# Fitting a nanobody to a strand and helix of glutaminase

A phenylalanine on a beta strand of this Dikarya glutaminase offered a binder two things: a backbone to pair with and a ring to lean against. Beside it ran an alanine-rich helix. Structures and changes in binding here were all predicted, never measured.

Target: MTVSFTVGVLALQGAFAEHLAHLARAAAESTTLQKHNFTFVPVRTVEELSKCDSLVIPGGESTAMSLIAERTQMLEPLRQFAASKPVWGTCAGLIFMASSITNAKPHQHALGGLAVQVARNAFGRQLDSFSCPSDFSAFAPDLKSFNTVFIRAPVVSAVETSKGQWKEVGPELDHKANLEAAVVVDAKCTNDAPVEILHELENGLVVAVRQGKHLGTSFHPELANDASFHAWFLEEFVVNHYAQ

Starting nanobody: QVQLVESGGGLVQAGGSLRLSCAVSGRLFDDTLYGWFRQAPGKEREFVATISRAFGFTLYADSVKGRFTISRDTAKNMVFLQMNSLKIEDTALYYCAVLDLSTITVTKGRVIYDYWGQGTQVTVSS

Predicted structure:
């Protein structure tokens, strides 16, 4: 049976065009996805968001993105969307999706879609731009080698294991930041699914997580010359999600 | 109204090279992709390569990776396809296309591009 899906990419700030292009290619190339119809749209308004079955929040600058969302009255609609429909946050989008953000700039907002703590550049060292092949076959059998691109990436530093109970993950971070009086941003998270760590770098940094219908990644699949990660996202978080 | 005109096709021996050009006239927005497609006799049209008009995005079909290079000149509204190490299987009518990213429709695996050129023939001989 052919089903039609509308997948939005938040277009308030950041690399949304790259995501749109990869999503289109993924839908065209995947055998599983070829039996369905997709509409991919940039999302800037509540009306556009309301038409979407799923949302991708791109990389970029998370503070700017959250402030634009506030000024355009998109914050609460985005939180409500994340409470009911699949969302994938990449890099800045992972920060925006988190329920706890450490070393945040003033006025940063959080959507609370993922019961994770994300550390922004607060550990006394900065992840530089680099890329490496990653083996994702443990959660995506057809993705044994995918070129992951990291650009000043955030990391997941804690996950909620039960209500109110947090477990630190990854290597010990340098909590003494050079930044004066950085704030901690907290948001309510109503996601009751367990948090799954999907991928760690060799040094133990947590760079991909899943919680039920939501996906968070530190890296930029939209900068790879390969649409197969976007194909996996559409297959698992859109097609399979709505097939239940 | 957007119009696309391809040029640079022709007959070439296997192992040779050709460079295709596509001149685009009319108004384009920054959030636009250029695409190259090809259609061999008796086959469906297939994706070859895409490049963004104004941002740093390229993708290639697996069959042409490492042999073909897409590029563009935004000031002149042109897109190019450099084809090296050509094979007999590359024989096809090559089309240039434009996709506006404001709404992308993919129907059963077929991306619906907004504007298409007439095509330029590439024939690779042994």
């Amino acid at each position: 049976m052919t089903v039609s899906f509308t997948v939005g990419v938040l277009a308030l700030q950041g690399a949304f065009a790259e995501h749109l292009a990869h999503l289109a290619r993924a839908a065209a190339e995947s055998t599983t996805l070829q039996k369905h119809n997709f509409t991919f749209v940039p999302v800037r308004t509540v009306e556009e968001l309301s038409k979407c079955d799923s949302l991708v929040i791109p990389g970029g600058e998370s503070t700017a993105m959250s402030l634009i969302a506030e000024r355009t009255q998109m914050l609460e609609p985005l939180r409500q969307f994340a409470a009911s429909k699949p969302v994938w946050g990449t890099c800045a989008g992972l920060i925006f999706m988190a329920s706890s953000i450490t070393n945040a700039k003033p006025h940063q907002h959080a959507l609370g879609g993922l019961a994770v703590q994300v550390a922004r550049n607060a550990f006394g060292r900065q992840l530089d731009s680099f890329s490496c092949p990653s083996d994702f076959s443990a959660f995506a059998p057809d993705l044994k080698s995918f070129n992951t691109v990291f650009i000043r990436a955030p990391v997941v530093s804690a996950v909620e294991t039960s209500k109110g109970q947090w477990k630190e993950v990854g290597p010990e971070l340098d909590h003494k930041a050079n930044l004066e009086a950085a704030v901690v941003v907290d948001a309510k998270c109503t996601n009751d699914a367990p948090v799954e760590i999907l991928h760690e770098l060799e040094n133990g940094l947590v760079v991909a997580v899943r919680q039920g219908k939501h996906l968070g990644t530190s890296f930029h699949p939209e900068l790879a010359n390969d649409a197969s990660f976007h194909a996996w996202f559409l297959e698992e978080f859109v097609v399979n999600h709505y097939a239940q | 109204q957007v119009q696309l005109v391809e040029s640079g096709g022709g007959l070439v021996q296997a192992g040779g090279s050709l460079r295709l050009s596509c001149a685009v006239s009319g108004r384009l927005f920054d959030d636009t992709l250029y695409g190259w497609f090809r259609q061999a006799p008796g086959k469906e049209r297939e994706f070859v390569a895409t490049i963004s008009r104004a941002f740093g995005f390229t993708l290639y079909a697996d069959s042409v990776k490492g042999r073909f290079t897409i590029s563009r000149d935004t000031a002149k509204n042109m897109v190019f396809l450099q084809m090296n190490s050509l094979k007999i299987e590359d024989t096809a009518l090559y089309y240039c296309a434009v996709l506006d990213l404001s709404t992308i429709t993919v129907t059963k695996g077929r991306v619906i591009y907004d504007y298409w050129g007439q095509g330029t023939q590439v024939t690779v001989s042994s």

Numbering is sequential along each chain, without an antibody scheme. That phenylalanine was the target's F40. The binder's CDR3 loop paired with the backbone of target H36, F38 and F40, while CDR2 lay across the helix. Each round edited the binder, starting from the best version so far, the working design.

## CDR3 and its neighbours

With S102N+T107G, the binder was predicted to rank far below the starting design. Both CDR3 positions had only grazed the target, and still did. Binder D31 gained a salt bridge to target R44, but binder F55 left the helix and T103 left target V41. Glycine may have loosened the loop.

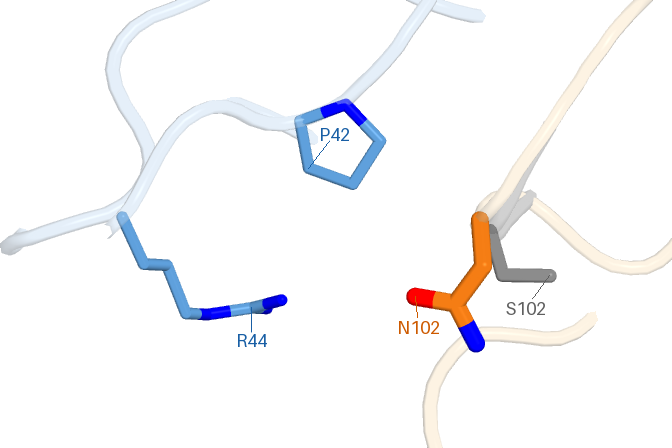
S102N near target P42 and R44, with the old side chain gray, the new one orange and target residues blue. In every panel, a dashed line is a polar contact in that particular model; the description keeps to bonds found in a majority of the models.

Once the binder acquired L101T+T107V+G109E, the modelled complex was far less stable. Binder L101 had rested against target A17, and G109 had skimmed A27 and A28. No reliable pose emerged, so contacts could not explain the loss.

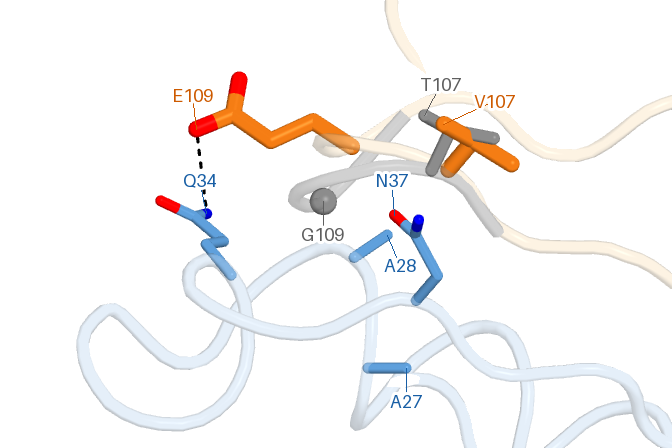
G109E and T107V near target A27, A28, Q34 and N37.

The F55G+S102T+K108S edits roughly spared predicted affinity and were not kept. Position 55, in CDR2, lost target A17 and E18, while 108 gave up T2 and its backbone bond to H36. New contacts from binder D31 to target F16 and R44, and from F57 to A17, may have compensated.

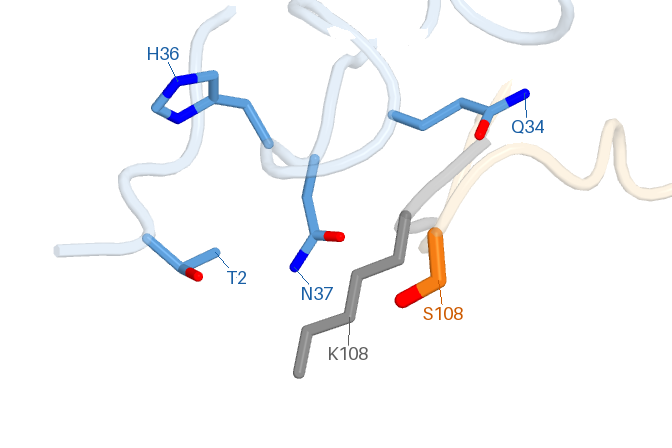
K108S near target T2, Q34, H36 and N37.

What F55L+G109Y did, basically, was reduce predicted binding sharply, leaving no trustworthy pose. Since the previous variant had managed without the F55 ring, suspicion fell on the tyrosine, perhaps too bulky beside target A27 and A28.

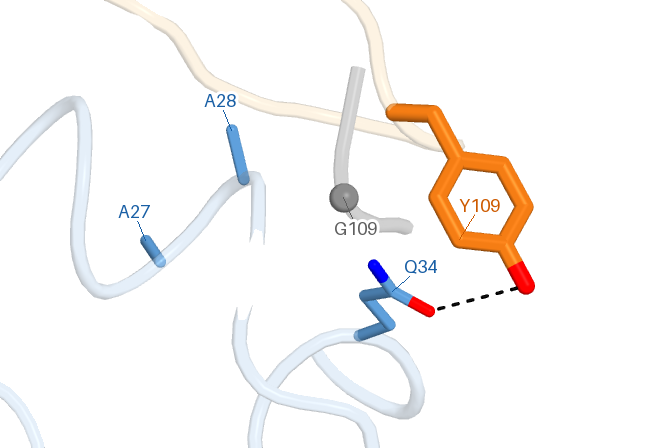
G109Y near target A27, A28 and Q34.

Consider D31N+T107I. Predicted affinity was raised, and this became the working design. In CDR1, position 31 shed its charge but still only brushed target F16 and A17. Isoleucine at 107 settled against target N37, which threonine had hardly reached. Beta-branched side chains suit extended backbones, so a larger one plausibly helped, though neither edit was tested alone.

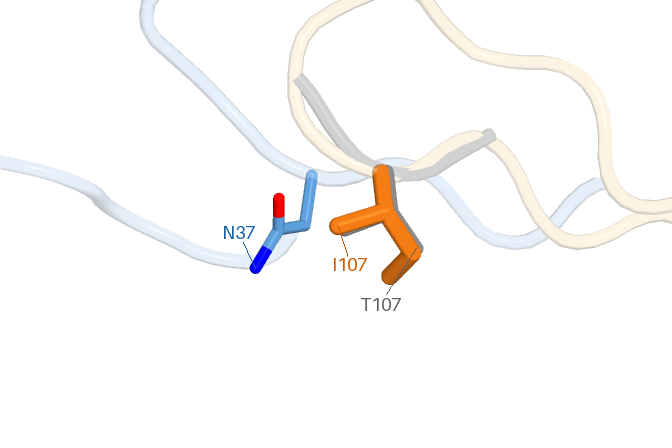
T107I beside target N37.

## The face of the helix

The L33V+G109A form was predicted to grip the target far less tightly. The shorter valine in CDR1 no longer reached target A21, and binder F55 and F57 lost that residue too. Alanine at 109 met target A28, where even a methyl group may have nudged the binder out of place.

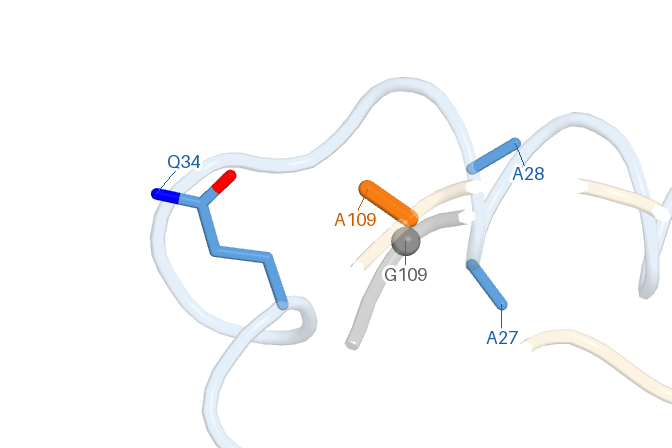
G109A near target A27, A28 and Q34.

With L101K+S102N+T105V, the binder likely ranked far below the working design. Asparagine at 102 reached target P42 and position 105 stayed peripheral, but lysine at 101 abandoned A17, and binder I104 lost its packing against F40. A charge probably suited that nonpolar patch poorly.

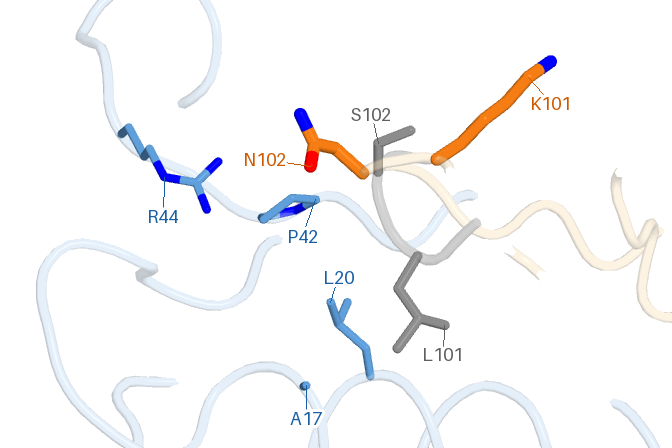
S102N and L101K near target A17, L20, P42 and R44.

Given T103E+I104V, the modelled complex was about as stable as before, and the working design stood. Valine at 104 kept the backbone bond and side-chain contact with target F40 but fell short of L20 and A24. Glutamate at 103 added target T39, and binder L101 picked up L20, possibly balancing the loss.

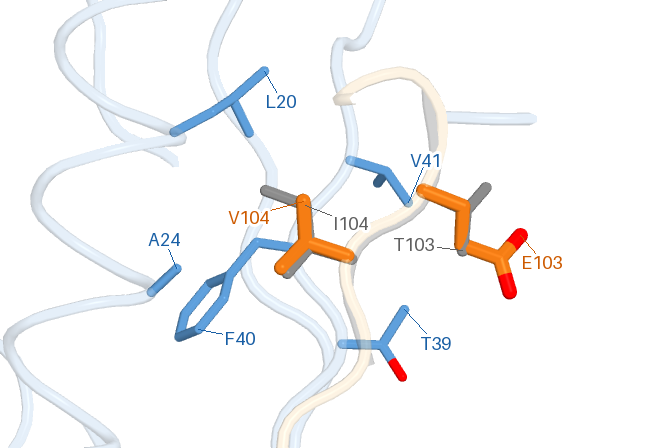
I104V and T103E near target L20, A24, T39, F40 and V41.

The L101I+V111I edits compromised predicted affinity. Both CDR3 side chains extended their reach, 101 from target A17 to L20 and 111 from A24 to A28, although binder F55 lost A21. The added contacts did not explain the decline.

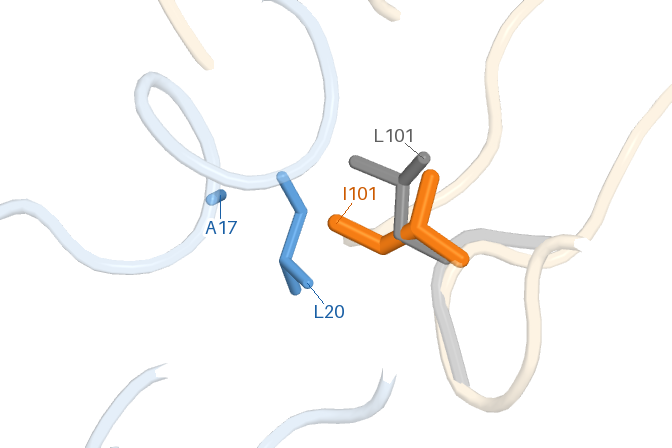
L101I near target A17 and L20.

## Where strand meets helix

What I104V+V106L+G109V did was cut predicted binding severely, with no dependable pose. Binder V106 had sat against target A27 and F40 while bonding to the backbone of F38. Valine at 104 had been tolerated earlier, so crowding at 106 or 109 seemed likelier.

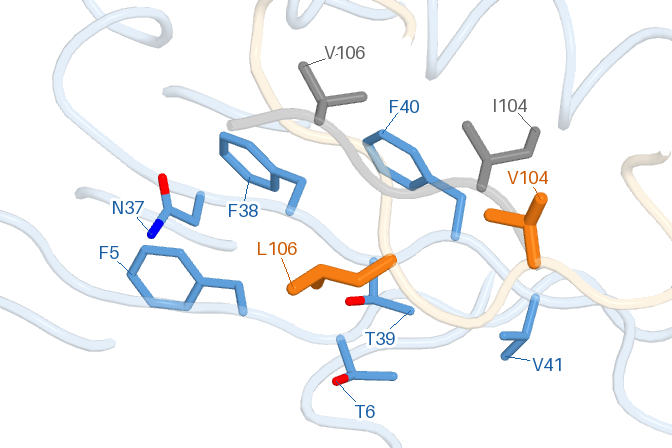
V106L and I104V laid onto the earlier design's pose, near target F5, T6 and N37 through V41.

Take F57Q+T58I+G109Y. Predicted affinity was greatly lowered. In CDR2, glutamine at 57 traded target A21 for E18 and L223, while 58 stayed marginal. Tyrosine at 109 pressed against target A28 and Q34, and binder T103 and K108 lost V41 and T2, suggesting a displaced CDR3.

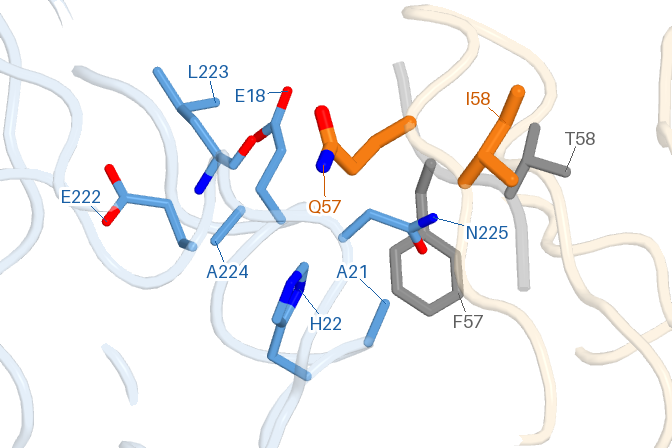
F57Q and T58I near target E18, A21, H22 and E222 through N225.

The L101A+G109P form had a far weaker predicted grip. Alanine touched target F16 and A17, and proline met A28, but the whole pose shifted and binder F55 and F57 lost A21. Every variant replacing G109 had fared badly, always alongside other edits, hinting that this spot needed glycine's small size or flexibility.

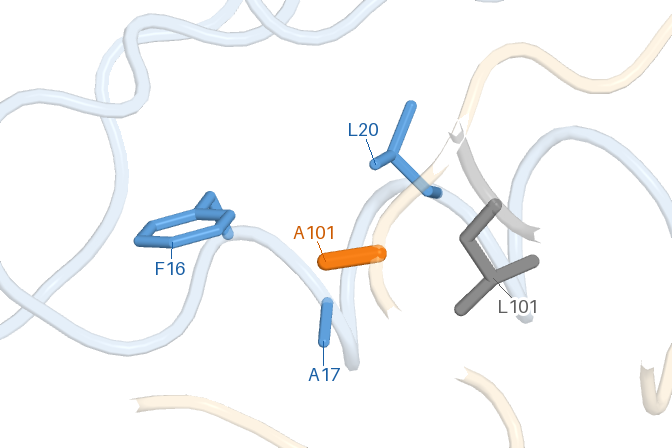
L101A near target F16, A17 and L20.

## The edges of the site

With T105I+K108R, the binder likely ranked above the working design, and so replaced it. Position 105 still only skimmed target F38 and T39. Arginine at 108 preserved the backbone bonds to H36 and N37 and added a hydrogen bond to T2. Its long, donor-rich side chain may explain the gain, though isoleucine could also have steadied the strand.

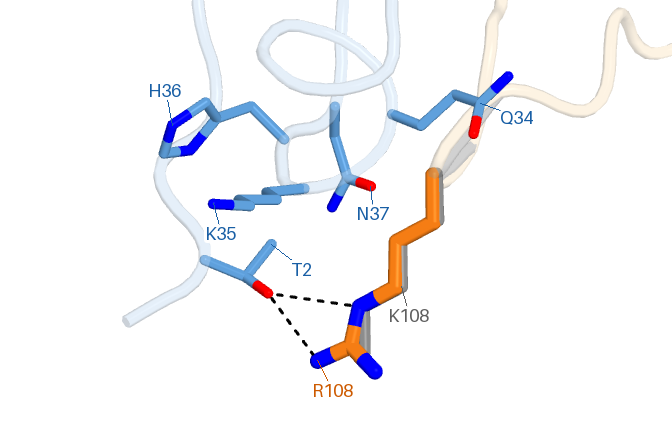
K108R near target T2 and Q34 through N37.

Once the binder acquired S52L+G56D+F57V, the modelled complex was more stable, and these CDR2 edits were carried forward. Serine at 52 had made no lasting contact, whereas leucine covered target A17, E18 and A21. Valine at 57 exchanged A21 and H22 for E18, and aspartate at 56 stayed off the target. Leucine apparently took over helix surface from binder L33, F55 and F57, perhaps using room freed by the smaller valine.

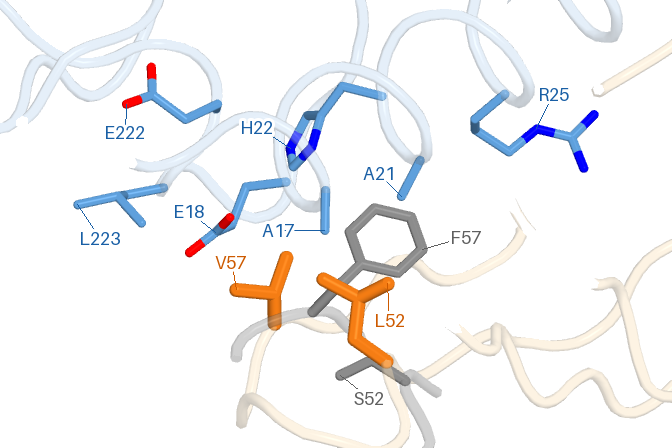
F57V and S52L near target A17, E18, A21, H22, R25, E222 and L223.

The N31S+L101R edits badly compromised predicted affinity and were dropped. Serine lost the contact that N31 by then made with target F16. Arginine, like lysine before it, left A17, and binder I104 again lost its packing against F40, reinforcing the case against a positive charge at 101.

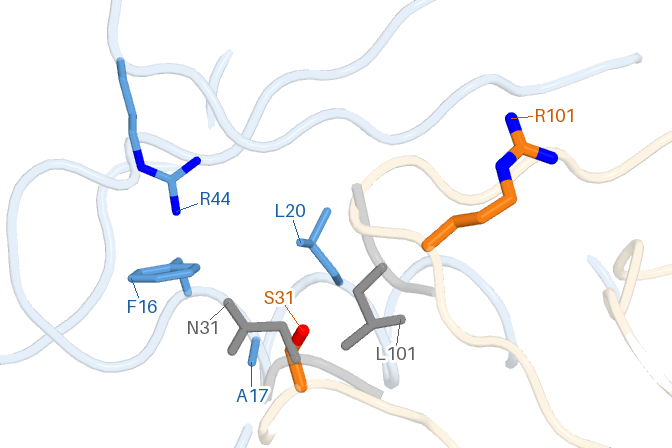
N31S and L101R near target F16, A17, L20 and R44.

## What this target wants

The best design combined D31N+T107I, T105I+K108R and S52L+G56D+F57V. It was predicted to bind far better than the start, with a confidently modelled interface.

Final nanobody: QVQLVESGGGLVQAGGSLRLSCAVSGRLFDNTLYGWFRQAPGKEREFVATILRAFDVTLYADSVKGRFTISRDTAKNMVFLQMNSLKIEDTALYYCAVLDLSTIIVIRGRVIYDYWGQGTQVTVSS

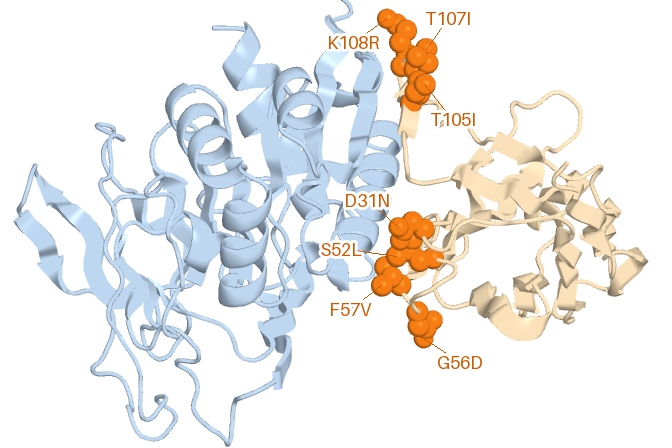
The whole final complex, with the target pale blue, the binder pale orange and side chains that differ from the start as orange spheres.

The predictions favored a CDR3 paired with the backbone of target H36, F38 and F40. That loop carried branched nonpolar side chains, I104 and V106 against F40 and I107 against N37, followed by R108 bonding to T2. On the helix, they favored binder leucines: L101 on target A17, L52 across A17, E18 and A21, and L59 against H22 and R25. Binder T58 added hydrogen bonds to target N225.

The changes to avoid were any side chain at binder position 109 and any replacement of L101, especially a positively charged one. Because edits always came in groups, these preferences remained inferences.